Q: What chemical problem does this site on bacterial holo-[acyl-carrier-protein] synthase pose for a nanobody?

The target sequence is: MIIGIGNDIFEVTRMKRELERDGESLKRQLFTPREIVYCESKRYPERHFAARFAAKEALLKALSTGLTTEMSWHEVEIQNKQNGQPFFMLSGKILETANRLGANKLFLSLSHTEEWASANVILES

The starting nanobody is: QVQLVESGGGLVQAGGSLRLSCAASGRTDSITAMGWFRQAPGKEREFVAVVRLIFDRTDYAHSVKGRFTISRDNAKNTVYLQMNSLKPEDTAVYYCAVRALLGPYESRPYWGQGTQVTVSS

Folding the sequences together gives this model.
């Protein structure tokens, strides 16, 4: 049974601008070390950073919660399977929230252009 | 270390308004989010609203959307909760909370002492 859906669109140029302004601090606040290594291995890192941020926002929308002060961005990590398919690894309070809601399966789809990144999340019991 | 002082609570009639304030002091340069929780008698503490300092994103609990507005004063490290159209169900102790960095990949929440809000019918 679908119990949640979330979508987010994030401007790649905004991510690029913010990374140039305060990149090391911003990256460390929003992304795990594994995510940073992955994104920086890409030809256009800002597109992949923007997509991952949109994914985290879409997940929070699907859970019907914001990133409360009890939660950290590092509790949501996007990884990729061998075929390139993205998926979530959750921890901490965000994992507890997902479990409380009965979200046993999480589905993630990402897309990006040079200007925009989009993420769609479905939670299933 | 971050210290939080809430103010602005009190007694108000249903349909009325209150504005809560929370001033942060100490290592405030490491704060990444500021927000509010509440706890009614006999209930668990629940999320009310948050403002994230990165990208200035705000989020609200469903029960308060459209009635409550969170905002902050960057210069004063102060977060506000404007509460309009108050209902008896909003009666609770309201806690200010912030999340602050301890290191590159570490952060923790800090909590205020709480301020009582009572909405009479």
């Amino acid at each position: 049974m679908i119990i949640g859906i979330g979508n987010d669109i994030f401007e790649v140029t905004r991510m690029k601008r913010e990374l140039e302004r305060d990149g090391e601090s911003l990256k460390r606040q929003l992304f795990t070390p594994r995510e940073i290594v992955y994104c920086e291995s890409k030809r256009y890192p800002e597109r992949h950073f923007a997509a991952r941020f949109a994914a985290k926002e879409a997940l929070l929308k699907a859970l019907s919660t914001g990133l409360t002060t009890e939660m950290s961005w590092h509790e949501v990590e996007i990884q990729n399977k061998q075929n390139g398919q993205p998926f979530f690894m959750l921890s901490g309070k965000i994992l507890e929230t997902a479990n409380r809601l009965g979200a046993n399966k999480l589905f993630l789809s990402l897309s990006h252009t040079e200007e925009w990144a989009s993420a769609n999340v479905i939670l299933e019991s | 270390q971050v210290q939080l002082v809430e103010s602005g609570g009190g007694l108000v009639q249903a349909g009325g308004s209150l504005r809560l304030s929370c001033a942060a002091s100490g290592r405030t340069d490491s704060i990444t989010a500021m927000g509010w929780f509440r706890q009614a008698p006999g209930k668990e503490r629940e999320f009310v609203a948050v403002v994230r300092l990165i990208f200035d994103r705000t989020d609200y609990a469903h029960s308060v959307k459209g009635r409550f507005t969170i905002s902050r004063d960057n210069a004063k490290n102060t977060v506000y909760l404007q509460m309009n159209s108050l209902k008896p169900e909003d009666t609770a102790v309201y806690y200010c909370a912030v999340r602050a960095l301890l290191g590159p990949y570490e952060s923790r929440p800090y909590w205020g002492q709480g301020t009582q809000v009572t909405v009479s019918s």

A: The nanobody has to match a mixed surface: helices where hydrophobic side chains lie among charged ones, and a loop, target Gly66 to Ser72, that offers polar backbone groups. Numbering is sequential along each chain. Every structure and binding change here is a computed prediction rather than a measurement.

Q: Would Arg52Gln with Asp56Gly, both in CDR2, help or hurt the interaction with the target?

A: Help, by prediction. Arg52 forms a salt bridge with target Glu57 and rests against target Leu67 and Trp73. The neutral glutamine stays against Leu67 and hydrogen-bonds to its backbone. Position 56 makes no lasting contact either way. Salt bridges from binder Arg45 to target Glu70 and binder Arg57 to target Asp8 also disappear, so more charge pairs need not mean a better design. Neither edit can be credited alone, and both enter the working design.

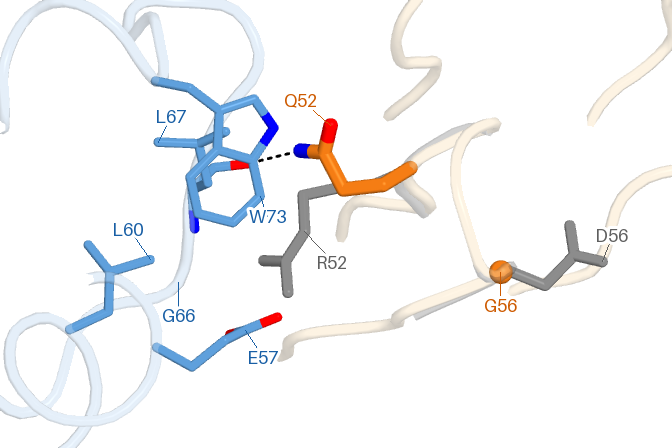
Arg52Gln and Asp56Gly near target Glu57, Leu67 and Trp73, with old side chains gray, new ones orange and target residues blue. These views use one predicted model apiece and draw its polar contacts as dashes; the text counts only contacts that most of the models share.

Q: Would ordering Leu101Met give me a better binder than I have now?

A: Yes, a better predicted binder. This CDR3 residue lies against target Gln29 before and after. Unbranched, flexible methionine may settle there more comfortably, though the contacts show no difference. The edit is kept.

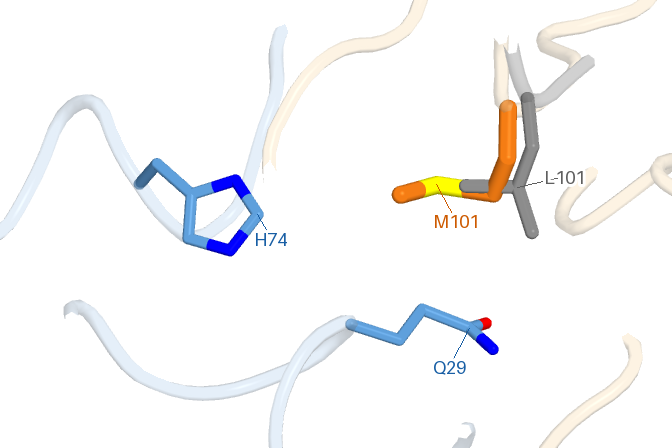
Leu101Met with target Gln29 and His74.

Q: Would the Leu102Thr variant bind less well than the working design?

A: No, it is expected to bind better. Neither side chain at this CDR3 position holds a contact with the target, so the interface offers no explanation. A smaller, more polar residue may simply suit the loop. Thr102 joins the working design.

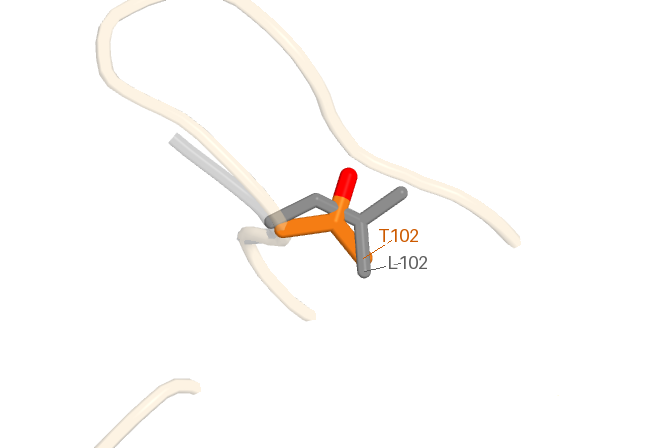
Leu102Thr, with no target residue near enough to draw.

Q: Quick sanity check on Gly35His: gain, loss, or wash?

A: A large predicted loss. Gly35, in CDR1, only grazes target Thr69. Histidine presses against Thr69 and hydrogen-bonds to the backbone of target Leu67, but binder Phe47 and Val50 lose target Thr68, and binder Phe37 shifts from target Glu70 to Thr69. The ring probably displaces the target loop from its seat. Gly35 stays.

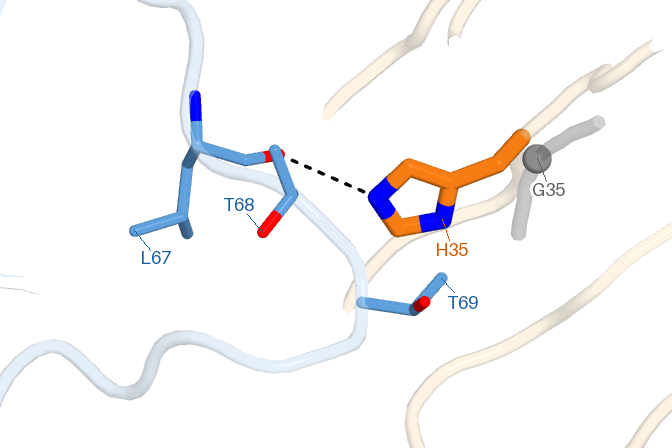
Gly35His with target Leu67, Thr68 and Thr69.

Q: Does Gly35Asp with Arg99Thr reduce the binder's affinity?

A: Yes, modelled affinity drops sharply. Arg99, in CDR3, hydrogen-bonds to the backbone of target Thr69, Glu70 and Met71 and also touches Ser72. Threonine, much shorter, only rests on Thr69. Asp35 gains a hydrogen bond to the Thr69 backbone, while binder Val50 and Trp111 lose target Thr68 and Glu70, respectively. Losing arginine's reach and crowding position 35 are both plausible causes, and neither edit is kept.

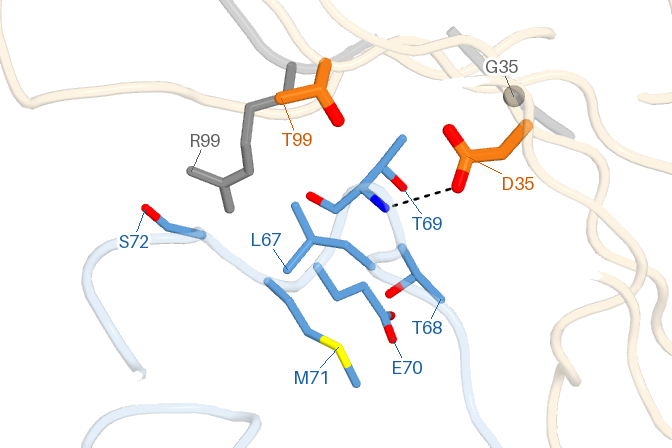
Arg99Thr and Gly35Asp along the target loop from Leu67 to Ser72.

Q: Would Val98Ile help or hurt?

A: Neither, really, in the predictions. This CDR3 residue just brushes target Thr69 as either valine or isoleucine, so the extra carbon seems to find nothing to grip. The working design keeps valine.

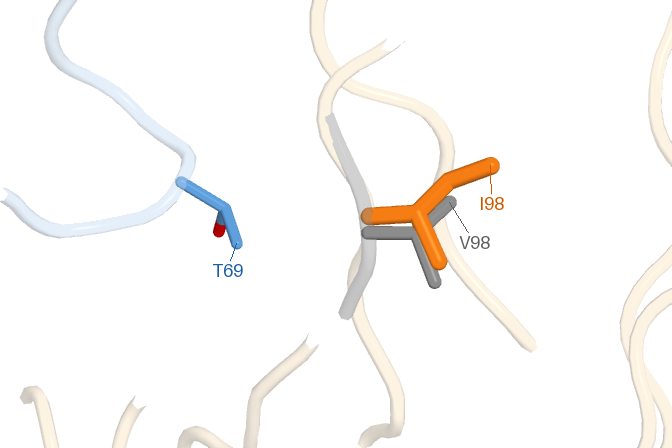
Val98Ile with target Thr69.

Q: Would I get a better binder by ordering Tyr105Leu?

A: No, a far worse one is predicted. Tyr105, in CDR3, spreads across target Arg28, Pro33 and Ile36, and its backbone hydrogen-bonds to target His74. Leucine retains only Pro33. Hydrophobicity alone appears insufficient where a broad, flat ring can span the patch. Tyrosine stays.

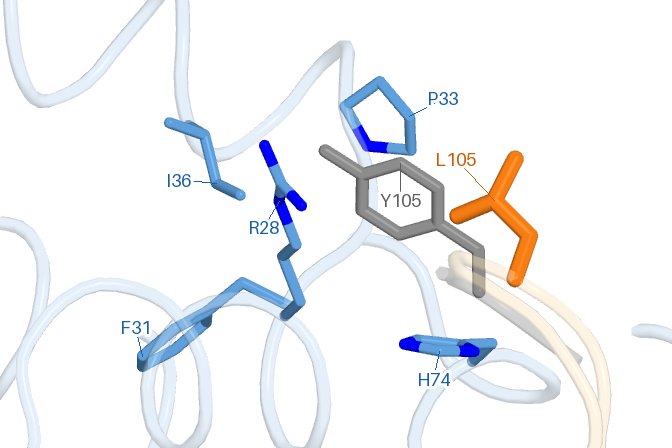
Tyr105Leu with target Arg28, Pro33, Ile36 and His74.

Q: Would a Met34Tyr design bind less well than the working design?

A: No, it is expected to bind about as well. Both side chains at this CDR1 position have only marginal contact with target Thr69, suggesting that the added bulk points away from the interface. The edit is not carried forward.

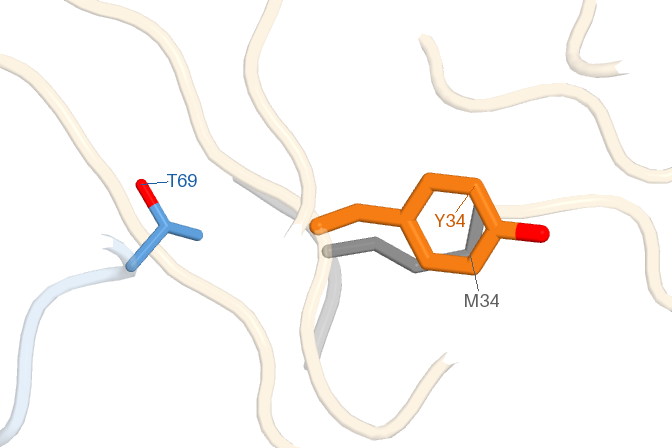
Met34Tyr with target Thr69.

Q: Gln52Arg together with Thr102Ile: gain, loss, or wash?

A: A computed loss. Arginine recovers its salt bridge with target Glu57 and its contact with target Trp73, but gives up the hydrogen bond to the backbone of target Leu67. Ile102, like threonine, has no steady partner. The result fits a preference for glutamine at 52, but it equally fits one for a polar residue at 102. Both edits are dropped.

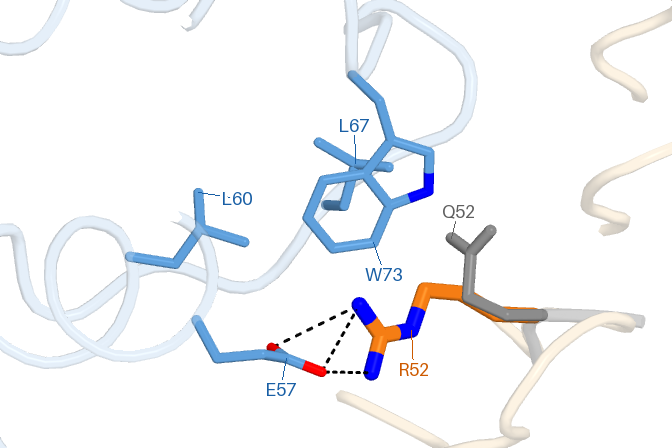
Gln52Arg with target Glu57, Leu67 and Trp73.

Q: Does Tyr105Arg reduce affinity for the target?

A: Yes, predicted affinity falls a long way. Arginine preserves the contact with target Pro33 and the backbone hydrogen bond to target His74, yet loses target Arg28 and Ile36. Its charge may be unwelcome near Arg28, but neutral leucine loses those partners too, so missing ring packing is the simpler inference. Tyr105 remains.

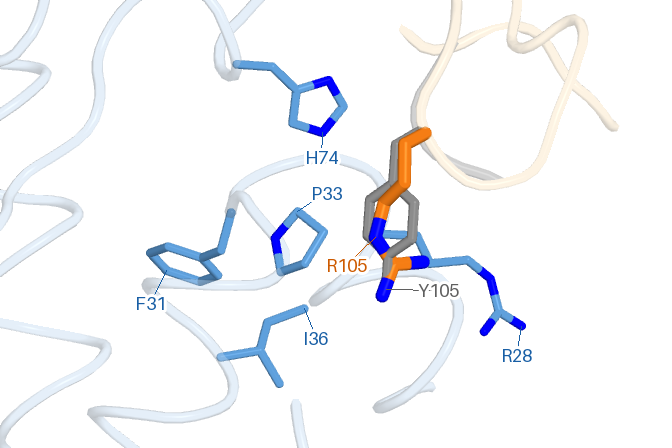
Tyr105Arg with target Arg28, Pro33, Ile36 and His74.

Q: Would Pro104Ile help or hurt the interaction?

A: Hurt, and badly, as modelled. Pro104, in CDR3, only skims target Arg28. Isoleucine makes fuller contact there, and binder Glu106 gains a hydrogen bond to target Ser72. However, binder Tyr105 loses target Arg28, Ile36 and its bond to His74. Proline's constrained backbone probably holds the tyrosine in position, and the working design retains it.

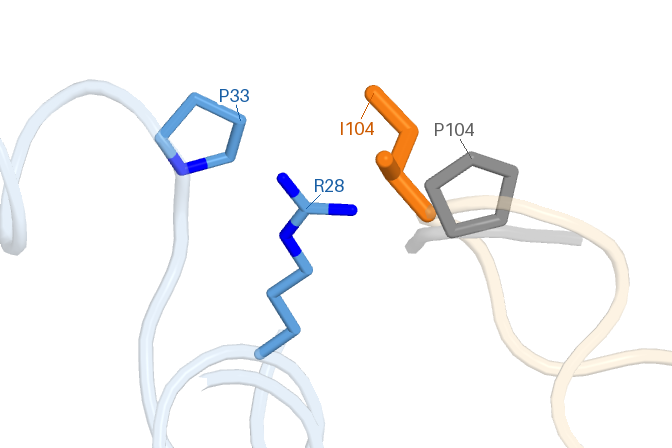
Pro104Ile with target Arg28 and Pro33.

Q: Would ordering Thr32Val with Val98Ile give me a better binder?

A: No, an equivalent one, by prediction. Position 32, in CDR1, leans on target Gln29 as either threonine or the similarly shaped valine, so its hydroxyl looks dispensable. Ile98 again scarcely reaches target Thr69. The working design is unchanged.

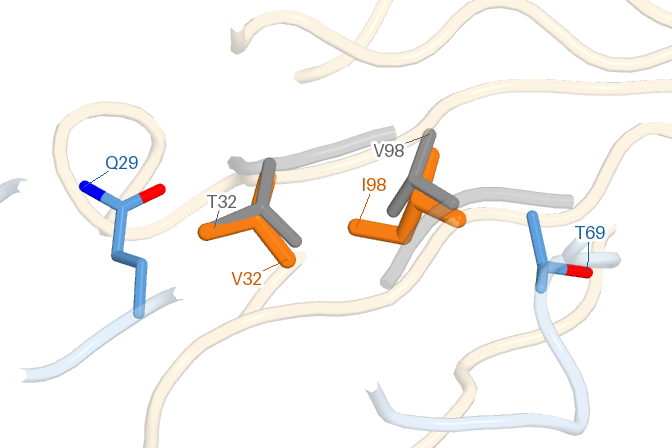
Thr32Val and Val98Ile with target Gln29 and Thr69.

Q: Would the Ala33Val variant bind less well than the working design?

A: Yes, it is predicted to bind less well. In CDR1, valine turns alanine's glancing contact with target Thr69 into real packing. Meanwhile binder Gln52 switches its hydrogen bond from the backbone of target Leu67 to target Glu57, binder Val50 loses target Thr68, and binder Ile54 loses target Gln29. Even modest bulk here seems to disturb the surrounding fit, and alanine stays.

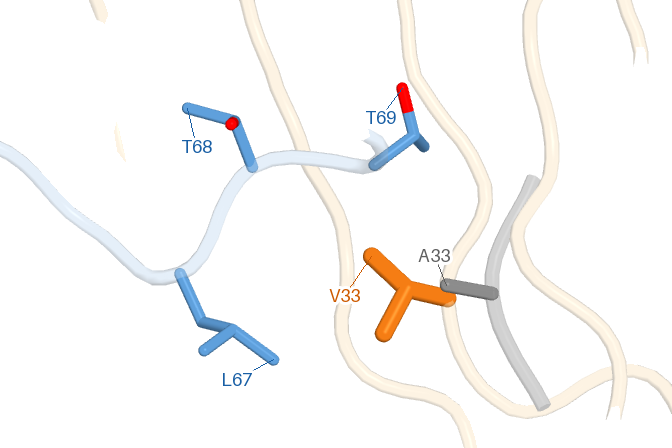
Ala33Val with target Leu67, Thr68 and Thr69.

Q: Quick check on Leu53Phe with Val98Ile: gain, loss, or wash?

A: A predicted wash. Binder position 53, in CDR2, has no persistent target contact with either side chain, and position 98 remains at the fringe of target Thr69. The larger residues apparently add no useful packing, and neither is adopted.

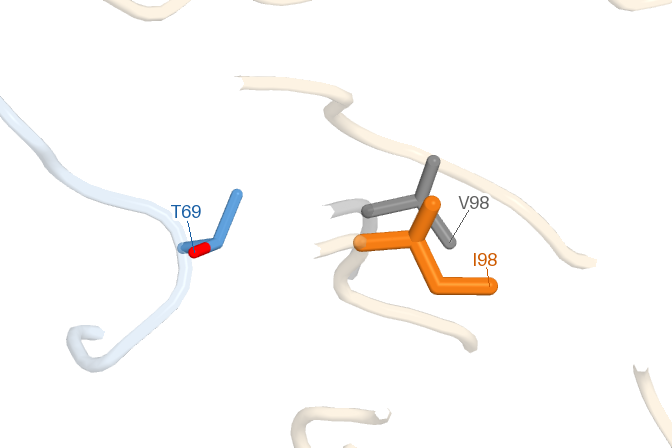
Val98Ile beside target Thr69.

Q: Does Gly35Leu with Met101Ile reduce affinity?

A: Yes, computed affinity decreases greatly. In the working design, Gly35 lightly touches target Thr69 and Met101 lies against target Gln29. The variant has no reliably predicted binding arrangement, so its contacts are unknown. Crowding at 35 would agree with the histidine and aspartate designs, but branched Ile101 may also contribute. Neither edit is kept.

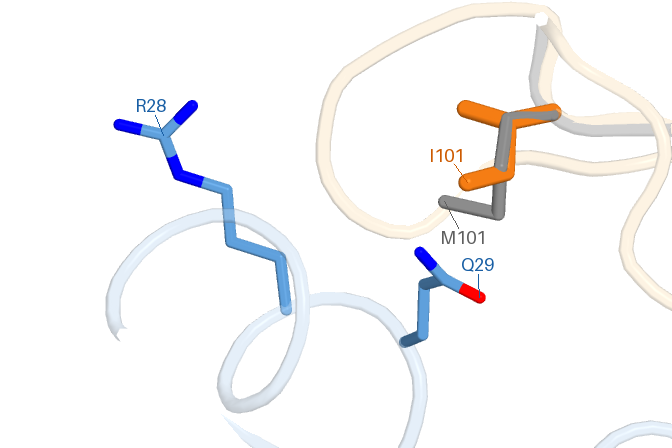
Met101Ile near target Arg28 and Gln29, with the variant laid onto the working design's pose.

Q: Would Phe55Ile help or hurt?

A: Hurt, according to the predictions. The binder's Phe55, in CDR2, nestles among target Phe10, Arg14, Glu18 and Phe53. Isoleucine keeps target Phe53 and picks up target Leu30 but loses the rest. A ring seems better able to reach both the aromatic residues and the carbon stems of the charged ones. Phenylalanine stays.

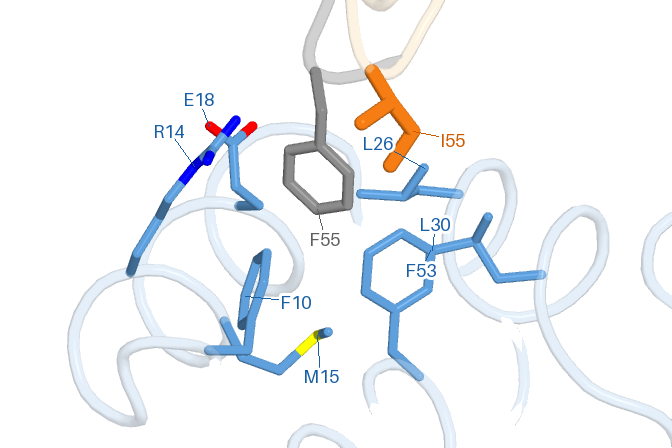
Phe55Ile with target Phe10, Arg14, Glu18, Leu30 and Phe53.

Q: Which design is best overall?

A: The one carrying Arg52Gln, Asp56Gly, Leu101Met and Leu102Thr. It is predicted to bind far better than the start, with a confidently modelled interface.

Its sequence is: QVQLVESGGGLVQAGGSLRLSCAASGRTDSITAMGWFRQAPGKEREFVAVVQLIFGRTDYAHSVKGRFTISRDNAKNTVYLQMNSLKPEDTAVYYCAVRAMTGPYESRPYWGQGTQVTVSS

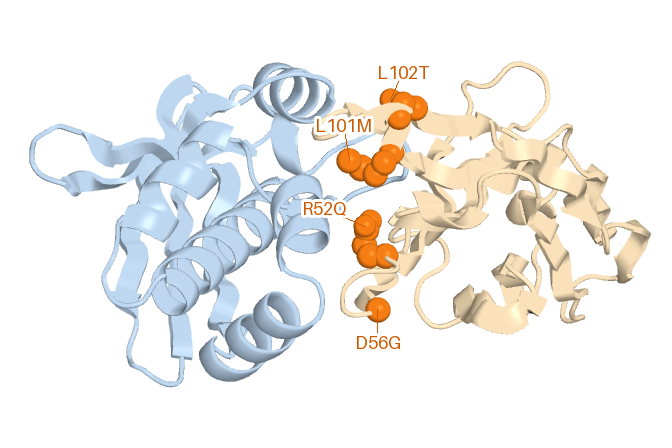
The whole final complex, with the target pale blue, the binder pale orange and side chains that differ from the start as orange spheres.

Q: What does this target want from a binder?

A: On the helices, the predictions favor aromatic rings: binder Phe55 against target Phe10 and Phe53, and binder Tyr105 across target Arg28, Pro33 and Ile36, with Pro104 preceding it in the binder. Binder Ile54 adds hydrophobic packing, binder Arg57 pairs with target Glu57, and methionine is preferred to leucine at 101, beside target Gln29.

Along the target loop, the favored design hydrogen-bonds to the backbone through Gln52 and the long Arg99, although neither position is edited alone. Binder Phe37, Phe47, Val50 and Trp111 cradle target Thr68 and Glu70. Away from direct contact, threonine is favored over leucine at binder position 102, while the edits at 32, 34, 53 and 98 make little difference.

The predictions argue against replacing the rings at binder positions 55 and 105 or the proline at 104, and against enlarging Ala33 or Gly35 opposite target Thr69, where a new contact can come at the expense of the surrounding fit.